# Mutating an antibody Fv against muconolactone Delta-isomerase

The binder covers a mostly helical surface of muconolactone Delta-isomerase from Actinomycetota, where arginines and glutamates lie among alanines and other uncharged residues. All structures and binding effects here are computed estimates that only experiments could confirm.

Target sequence: MDFLVEFAVTLPPGMRLPERRALLARERTRGLELREAGILDRIWRLPGRNANVGVWTVPDTEALHEAVTSLPLWPYAEVSVTALAPHPLERDPAVE

Starting Fv: VH: QVQLQESGPGLVKPSQTLSLTCSFSGFSLSTGWIGIGWIRQPSGKGLEWLAYIASINVENYNPSLKSRLTISKDTSKNQVSLKITSVTAADTAVYFCARSDNGNLDYWGQGTLVTVSS VL: DIQMTQSTSSLSASVGDRVTITCRASQRIETLLAWYQQKPGKAVKLLIYYASNLASGVPSRFSGSGSGTDYTLTISSLQQEDFATYFCQQSYSYPLTFGQGTKLEIK

Computed backbone of the complex, before any changes:
Amino acid sequence: MDFLVEFAVTLPPGMRLPERRALLARERTRGLELREAGILDRIWRLPGRNANVGVWTVPDTEALHEAVTSLPLWPYAEVSVTALAPHPLERDPAVE
Amino acid sequence: QVQLQESGPGLVKPSQTLSLTCSFSGFSLSTGWIGIGWIRQPSGKGLEWLAYIASINVENYNPSLKSRLTISKDTSKNQVSLKITSVTAADTAVYFCARSDNGNLDYWGQGTLVTVSS
Amino acid sequence: DIQMTQSTSSLSASVGDRVTITCRASQRIETLLAWYQQKPGKAVKLLIYYASNLASGVPSRFSGSGSGTDYTLTISSLQQEDFATYFCQQSYSYPLTFGQGTKLEIK
Repeated sequence: MDFLVEFAVTLPPGMRLPERRALLARERTRGLELREAGILDRIWRLPGRNANVGVWTVPDTEALHEAVTSLPLWPYAEVSVTALAPHPLERDPAVE
Repeated sequence: QVQLQESGPGLVKPSQTLSLTCSFSGFSLSTGWIGIGWIRQPSGKGLEWLAYIASINVENYNPSLKSRLTISKDTSKNQVSLKITSVTAADTAVYFCARSDNGNLDYWGQGTLVTVSS
Repeated sequence: DIQMTQSTSSLSASVGDRVTITCRASQRIETLLAWYQQKPGKAVKLLIYYASNLASGVPSRFSGSGSGTDYTLTISSLQQEDFATYFCQQSYSYPLTFGQGTKLEIK
């Protein structure tokens, strides 16, 4: 199943720079794992915001929740999820 | 109590497929990003990470070996398997499985020696 | 691939000594570094994760520090059971990579 996930981050104002850099590095590593696994298909920066939007492919909503909440930035994030269904333009019989 | 144990053939001939099984207890692969990684150590040498599989079927392979590696799991048996095709003497090593949490290998098996020899 | 270098392959020390083992990464790894202890006939044991966090059940005489590319494991007062080989490992990028190890021997 495919989901459109917006992930908007607000870090605590007192977080020191070395701590922030370590947290962001852990986030990067988890993100790379998700991409290598085909769970995080595409991801975009939202200009002007500390936020991203991506297409996530998982079996169900429980798997989505576990994948999204596995991100180190999850405790500092507001997340919105939109479920996606296959569109007829993507189901071209000539390609199957 | 978290425990892991490797099992393997001991001796494998060159060009054959090496099959390894990791049996574990004290946790399940039904939760989150906890997973099983495979690491090997040739005699008197360093550790080489081979592959990883997580509970939600996330798989990662060492790119230098990816064409020869297959990792799989059987959650009903609490087992993870690793296959290495077309083995050579360079694949002779002690093979470990370990529980992986965000790339931290927090519990390891005792290891199993595999020798590739004609 | 990120190469991990432990410049000292073996170290001699006595019980009670303060011992420091170093590890250098080929690029910045942002504290995503673990330390492991290996003894013959025993399972490998995680000591330190994320450069400075002590793993569960590990004695407080073990500590880790470092940032950027340079990391250290310190044993503040060496015990008989601490004679082993120690490996660092980075988790910043795949593939995960290990240092070649530092063997700690009785002087």

Binder residues carry H: or L: for the heavy or light chain, and target residues have no prefix. Numbering is sequential along each chain.

In the starting model, H:W33 lies against R30, L34 and S70, while L:L32 and L:Y50 meet R26. L:Y94 hydrogen-bonds to E33, and L:E30 forms a salt bridge with R21.

## Variant 1

R to K at position L:28, with S to R at position L:91, is strongly disfavored by the calculation. In the parent sequence, L:R28 sits near the similarly charged R21, and the L:S91 backbone hydrogen-bonds to T29. The variant cannot be placed reliably. Lysine preserves the charge clash and arginine may crowd CDR-L3, but their effects are not separated.

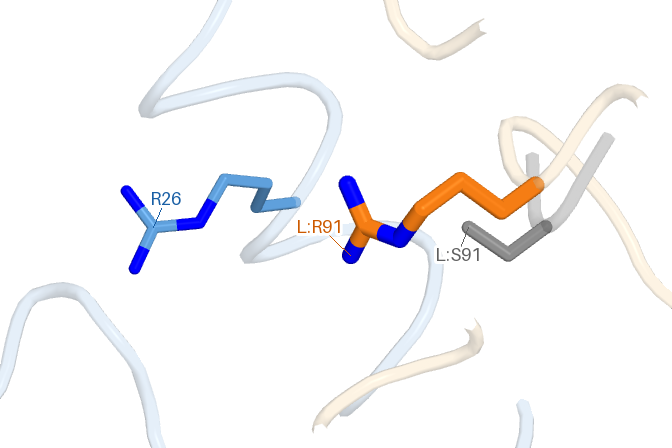
S to R at position L:91 near R26, with the old side chain gray, the new one orange and the target blue. In every panel, a dashed line is a polar contact in that particular model; the text counts only contacts that most of the models share.

## Variant 2

The calculation favors combining S to R at position H:30, Y to D at position L:50 and Y to R at position L:94. In CDR-L2, L:D50 replaces aromatic packing against R26 with a salt bridge. In CDR-L3, L:R94 trades the tyrosine's contacts with T29 and E33 for a salt bridge to E36. Neither residue at H:30 engages the target consistently.

Charge pairing plausibly outweighs the loss of some packing at A25, though no mutation is isolated. This becomes the parent sequence.

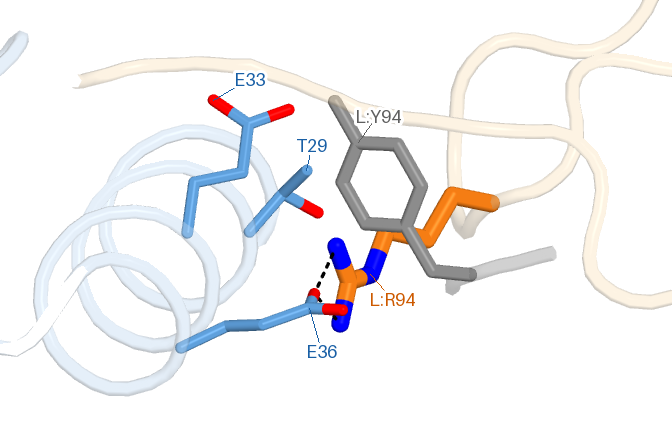
Y to R at position L:94, with T29, E33 and E36.

## Variant 3

N to E at position H:102 and N to D at position H:104 are together heavily disfavored. In the parent's CDR-H3, H:N102 rests against R26 and makes a backbone hydrogen bond with it, while H:N104 only grazes it. Acids might seem suited to this arginine, yet no dependable binding mode emerges. With L:D50 already there, they may concentrate too much negative charge.

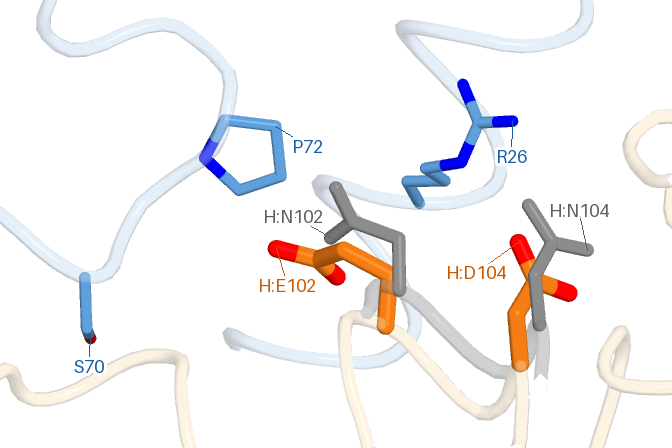
N to E at position H:102 and N to D at position H:104, with R26, S70 and P72.

## Variant 4

Pairing N to G at position H:102 with L to W at position L:32 is strongly disfavored. Both original residues contact R26, and L:L32 in CDR-L1 also touches A22. The variant's placement is uncertain. Glycine may loosen CDR-H3, or tryptophan may be too large for the leucine's space.

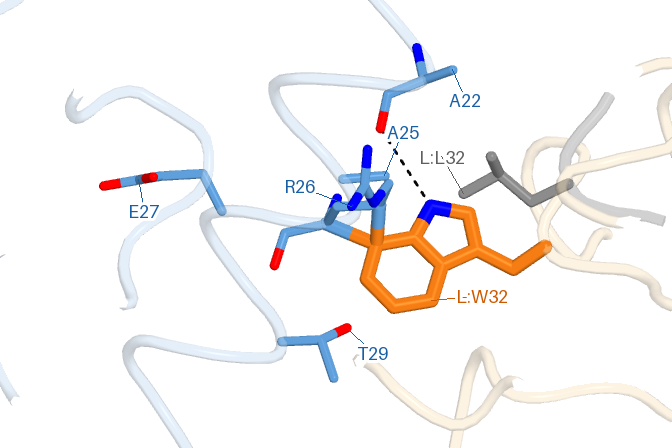
L to W at position L:32, with A22, A25, R26, E27 and T29.

## Variant 5

The calculation sharply disfavors G to Y at position H:32 with Y to N at position H:52. Both parent residues hydrogen-bond to R30, the glycine through its backbone, and the variant finds no trustworthy pose. A ring at H:32 could obstruct the close approach of CDR-H1, while asparagine may lack the reach of H:Y52.

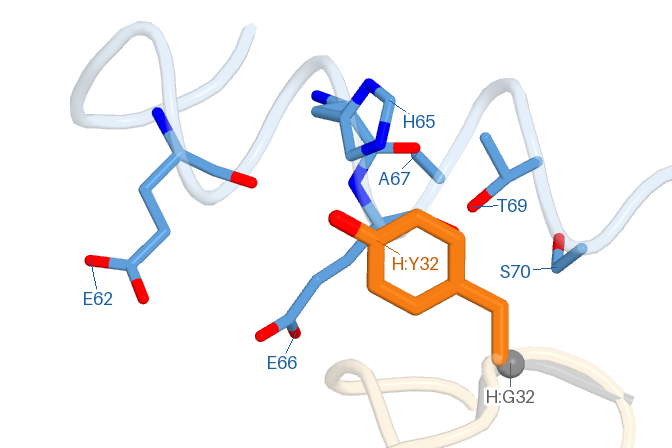
G to Y at position H:32, with the variant laid onto the parent's pose near E62, E66, A67 and S70.

## Variant 6

E to W at position L:30, with L to T at position L:32, is disfavored by a wide margin. In the parent, these CDR-L1 residues cover R21, A22 and R26. The new model is too uncertain to assign contacts. Removing an acid beside R21 and shortening a nonpolar side chain could each contribute.

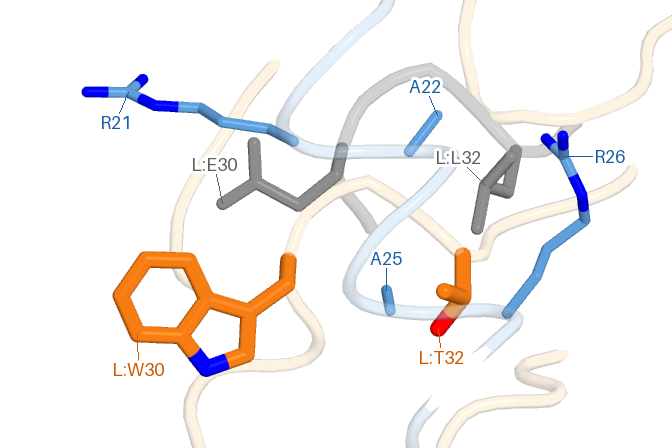
E to W at position L:30 and L to T at position L:32, with R21, A22, A25 and R26.

## Variant 7

N to D at position H:102, with D to W at position L:50, is favored by the calculation. The salt bridge to R26 passes from the light chain to H:D102, and L:W50 lies against the same arginine. L:L32 loses its contact with A22.

R26 now has both a charged partner and an aromatic surface, a pairing that suits arginine's flat, positive head. Unlike variant 3, this relocates an acid without adding more, which may explain the difference. Both mutations are carried forward.

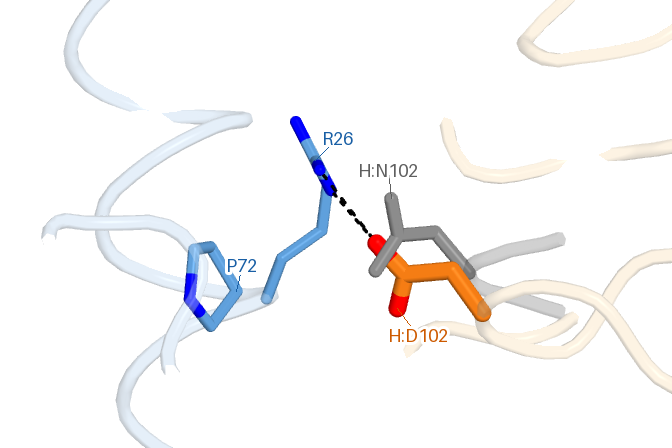
N to D at position H:102, with R26 and P72.

## Variant 8

The calculation favors W to R at position H:33. The tryptophan in CDR-H1 rests against S70, whereas the arginine sits close to R26, where repulsion would be expected. The contacts do not explain the gain, but it belongs to this single mutation, which joins the parent sequence.

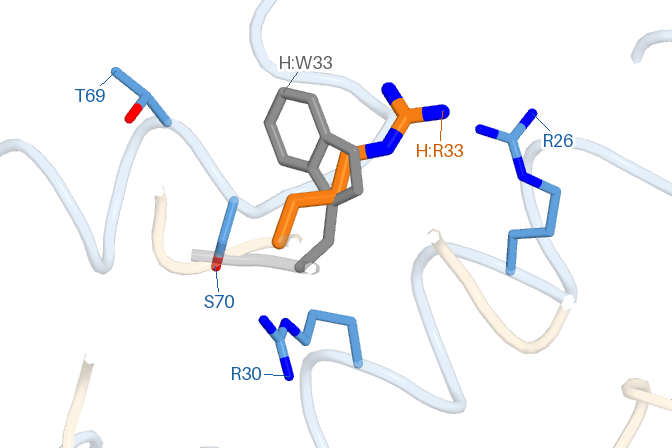
W to R at position H:33, with R26, R30, T69 and S70.

## Variant 9

N to G at position H:57, with Y to I at position L:92, leaves the prediction essentially unchanged. H:57 has no lasting target contact in either form. Isoleucine keeps the tyrosine's packing against A25 and its backbone hydrogen bond to T29, suggesting that the ring is dispensable. Hydrogen bonds gained elsewhere, to E33 and E66, bring no net benefit, and the parent sequence is retained.

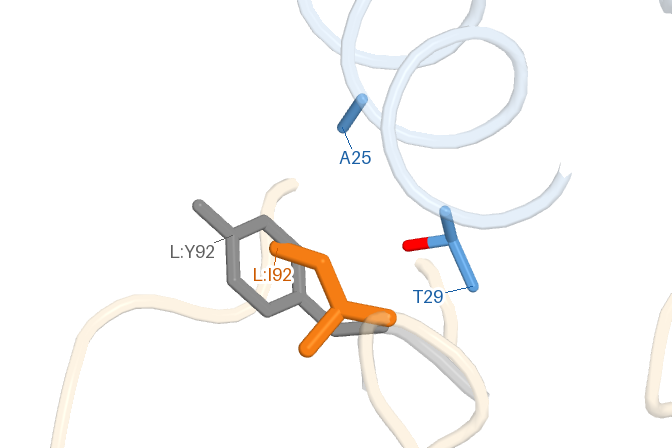
Y to I at position L:92, with A25 and T29.

## Variant 10

Together, R to T at position H:30, D to Q at position H:102 and W to Y at position L:50 are strongly disfavored. In the parent, H:R30 now forms a salt bridge with E62, as H:D102 does with R26. Both disappear: H:T30 only skims E66, and H:Q102 brushes S70 and P72. L:Y50 still lies against R26, so the lost charge pairs are the likelier cause.

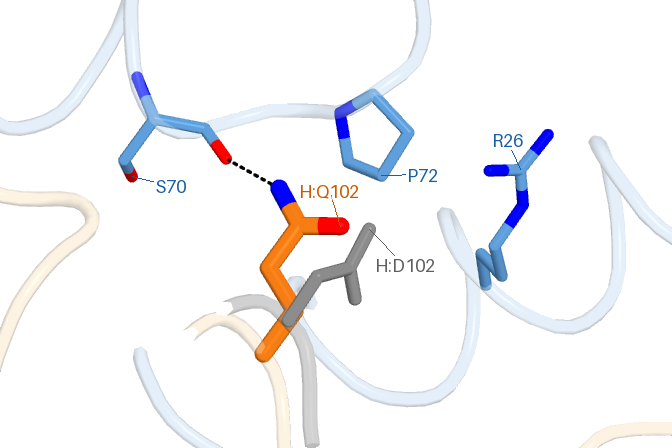
D to Q at position H:102, with R26, S70 and P72.

## Variant 11

The calculation disfavors R to Y at position H:33 with N to W at position H:57. Tyrosine removes the positive charge near R26 and settles against R30 and S70. At the previously unengaged H:57, tryptophan scarcely reaches A37. The added packing looks helpful, so the contacts offer no clear reason for the decline.

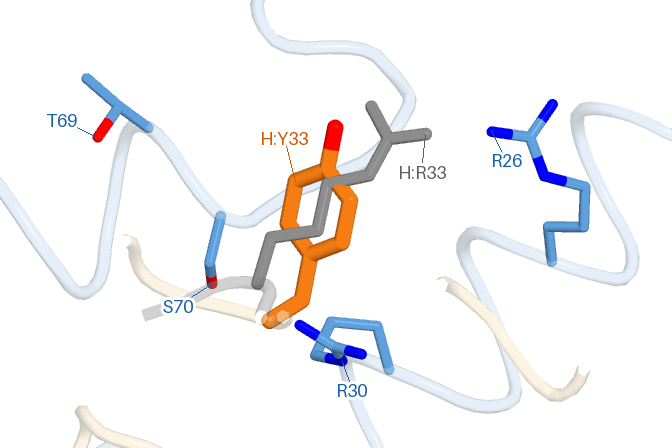
R to Y at position H:33, with R26, R30, T69 and S70.

## Variant 12

G to L at position H:32, N to E at position H:60 and L to N at position L:32 are heavily disfavored as a set. In the parent, the H:G32 backbone bonds to R30, H:N60 lightly touches E33 and E36, and L:L32 covers A25 and R26. No reliable complex is obtained. Crowding at the glycine, repulsion between glutamates and lost nonpolar packing are all possible causes.

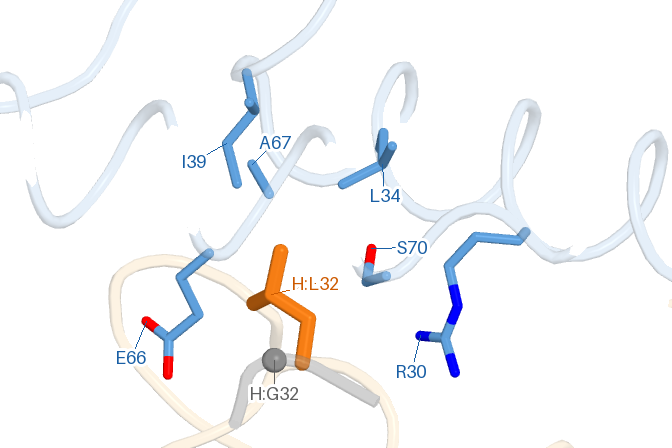
G to L at position H:32, with R30, L34, I39, E66, A67 and S70.

## Variant 13

V to I at position H:58 is neither favored nor disfavored. The larger CDR-H2 side chain turns glancing contacts with R30, E33 and L34 into firmer packing. That closer fit yields no clear gain in predicted binding, so valine stays.

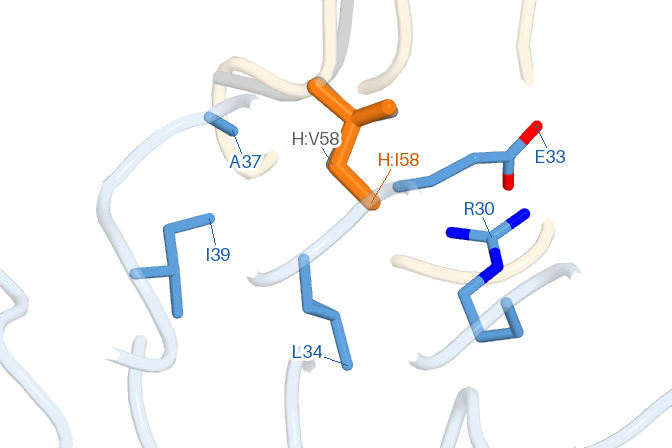
V to I at position H:58, with R30, E33, L34, A37 and I39.

## Variant 14

The calculation is largely indifferent to T to S at position H:31 with N to S at position L:53. Neither site holds a persistent target contact before or after, which probably explains the tolerance. Neither mutation is kept.

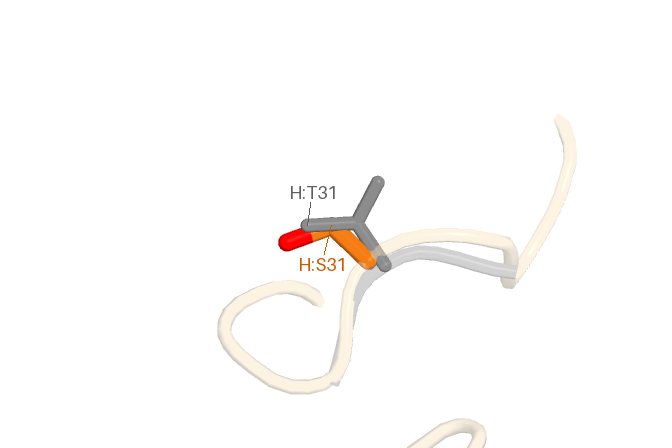
T to S at position H:31, with no target residue close enough to draw.

## Variant 15

E to K at position H:59, with R to V at position L:94, is strongly disfavored. In the current parent, L:R94 lies along T29 and forms its salt bridge with E33. The short, uncharged valine loses both interactions. H:59 stays unengaged, which points to L:94, although an indirect effect of the charge reversal remains possible.

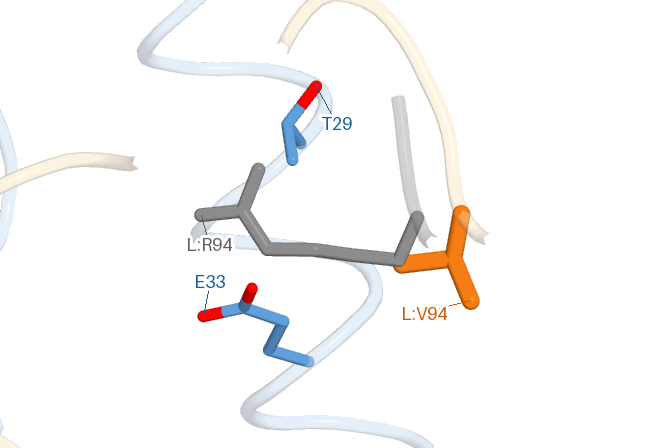
R to V at position L:94, with T29 and E33.

## Variant 16

R to F at position H:33 is disfavored by the calculation. In place of a charge near R26, the ring contacts R30, L34, E66, A67 and S70. The binder moves, however: H:G32 loses its backbone bond to R30, and H:I56 slides from E66 and A67 to E33 and A37. The ring's local fit may come at the expense of its neighbors.

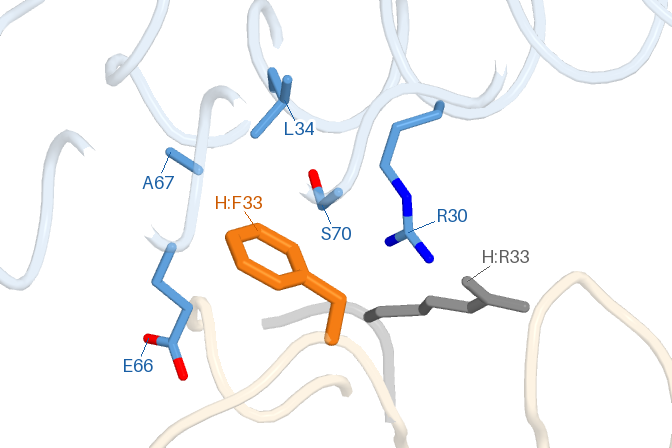
R to F at position H:33, with the old binder laid onto the new pose near R30, L34, E66, A67 and S70.

## Final design and predicted preferences

Variant 8, which includes the mutations of variants 2 and 7, is the best design. The calculation strongly favors it over the start, with moderate confidence in the modelled interface.

Final Fv: VH: QVQLQESGPGLVKPSQTLSLTCSFSGFSLRTGRIGIGWIRQPSGKGLEWLAYIASINVENYNPSLKSRLTISKDTSKNQVSLKITSVTAADTAVYFCARSDDGNLDYWGQGTLVTVSS VL: DIQMTQSTSSLSASVGDRVTITCRASQRIETLLAWYQQKPGKAVKLLIYWASNLASGVPSRFSGSGSGTDYTLTISSLQQEDFATYFCQQSYSRPLTFGQGTKLEIK

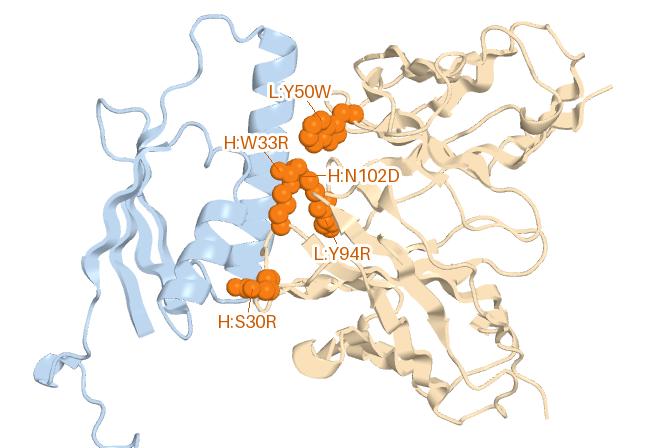
The final complex, with the target pale blue, the binder pale orange and side chains that differ from the start as orange spheres.

The predictions favor charged partners for this surface: aspartate at H:102 for R26, arginine at L:94 for E33, and arginine at H:30 for E62. An aromatic at L:50 and leucine at L:32 add packing around R26. These preferences are inferred from combined mutations. Single mutations show that H:33 favors arginine over tryptophan or phenylalanine, despite the nearby R26.

Supporting contacts come from the H:G32 backbone at R30, the H:S55 hydrogen bond to E66, and nonpolar H:I56 against I39, E66 and A67. L:E30 covers R21 and A25, while L:92 appears to accept tyrosine or isoleucine.

The predictions argue against combinations that enlarge H:G32, replace L:L32, cluster acids around R26 or remove salt bridges without replacing them. Extra packing alone, as at H:33 or H:58, does not improve predicted binding.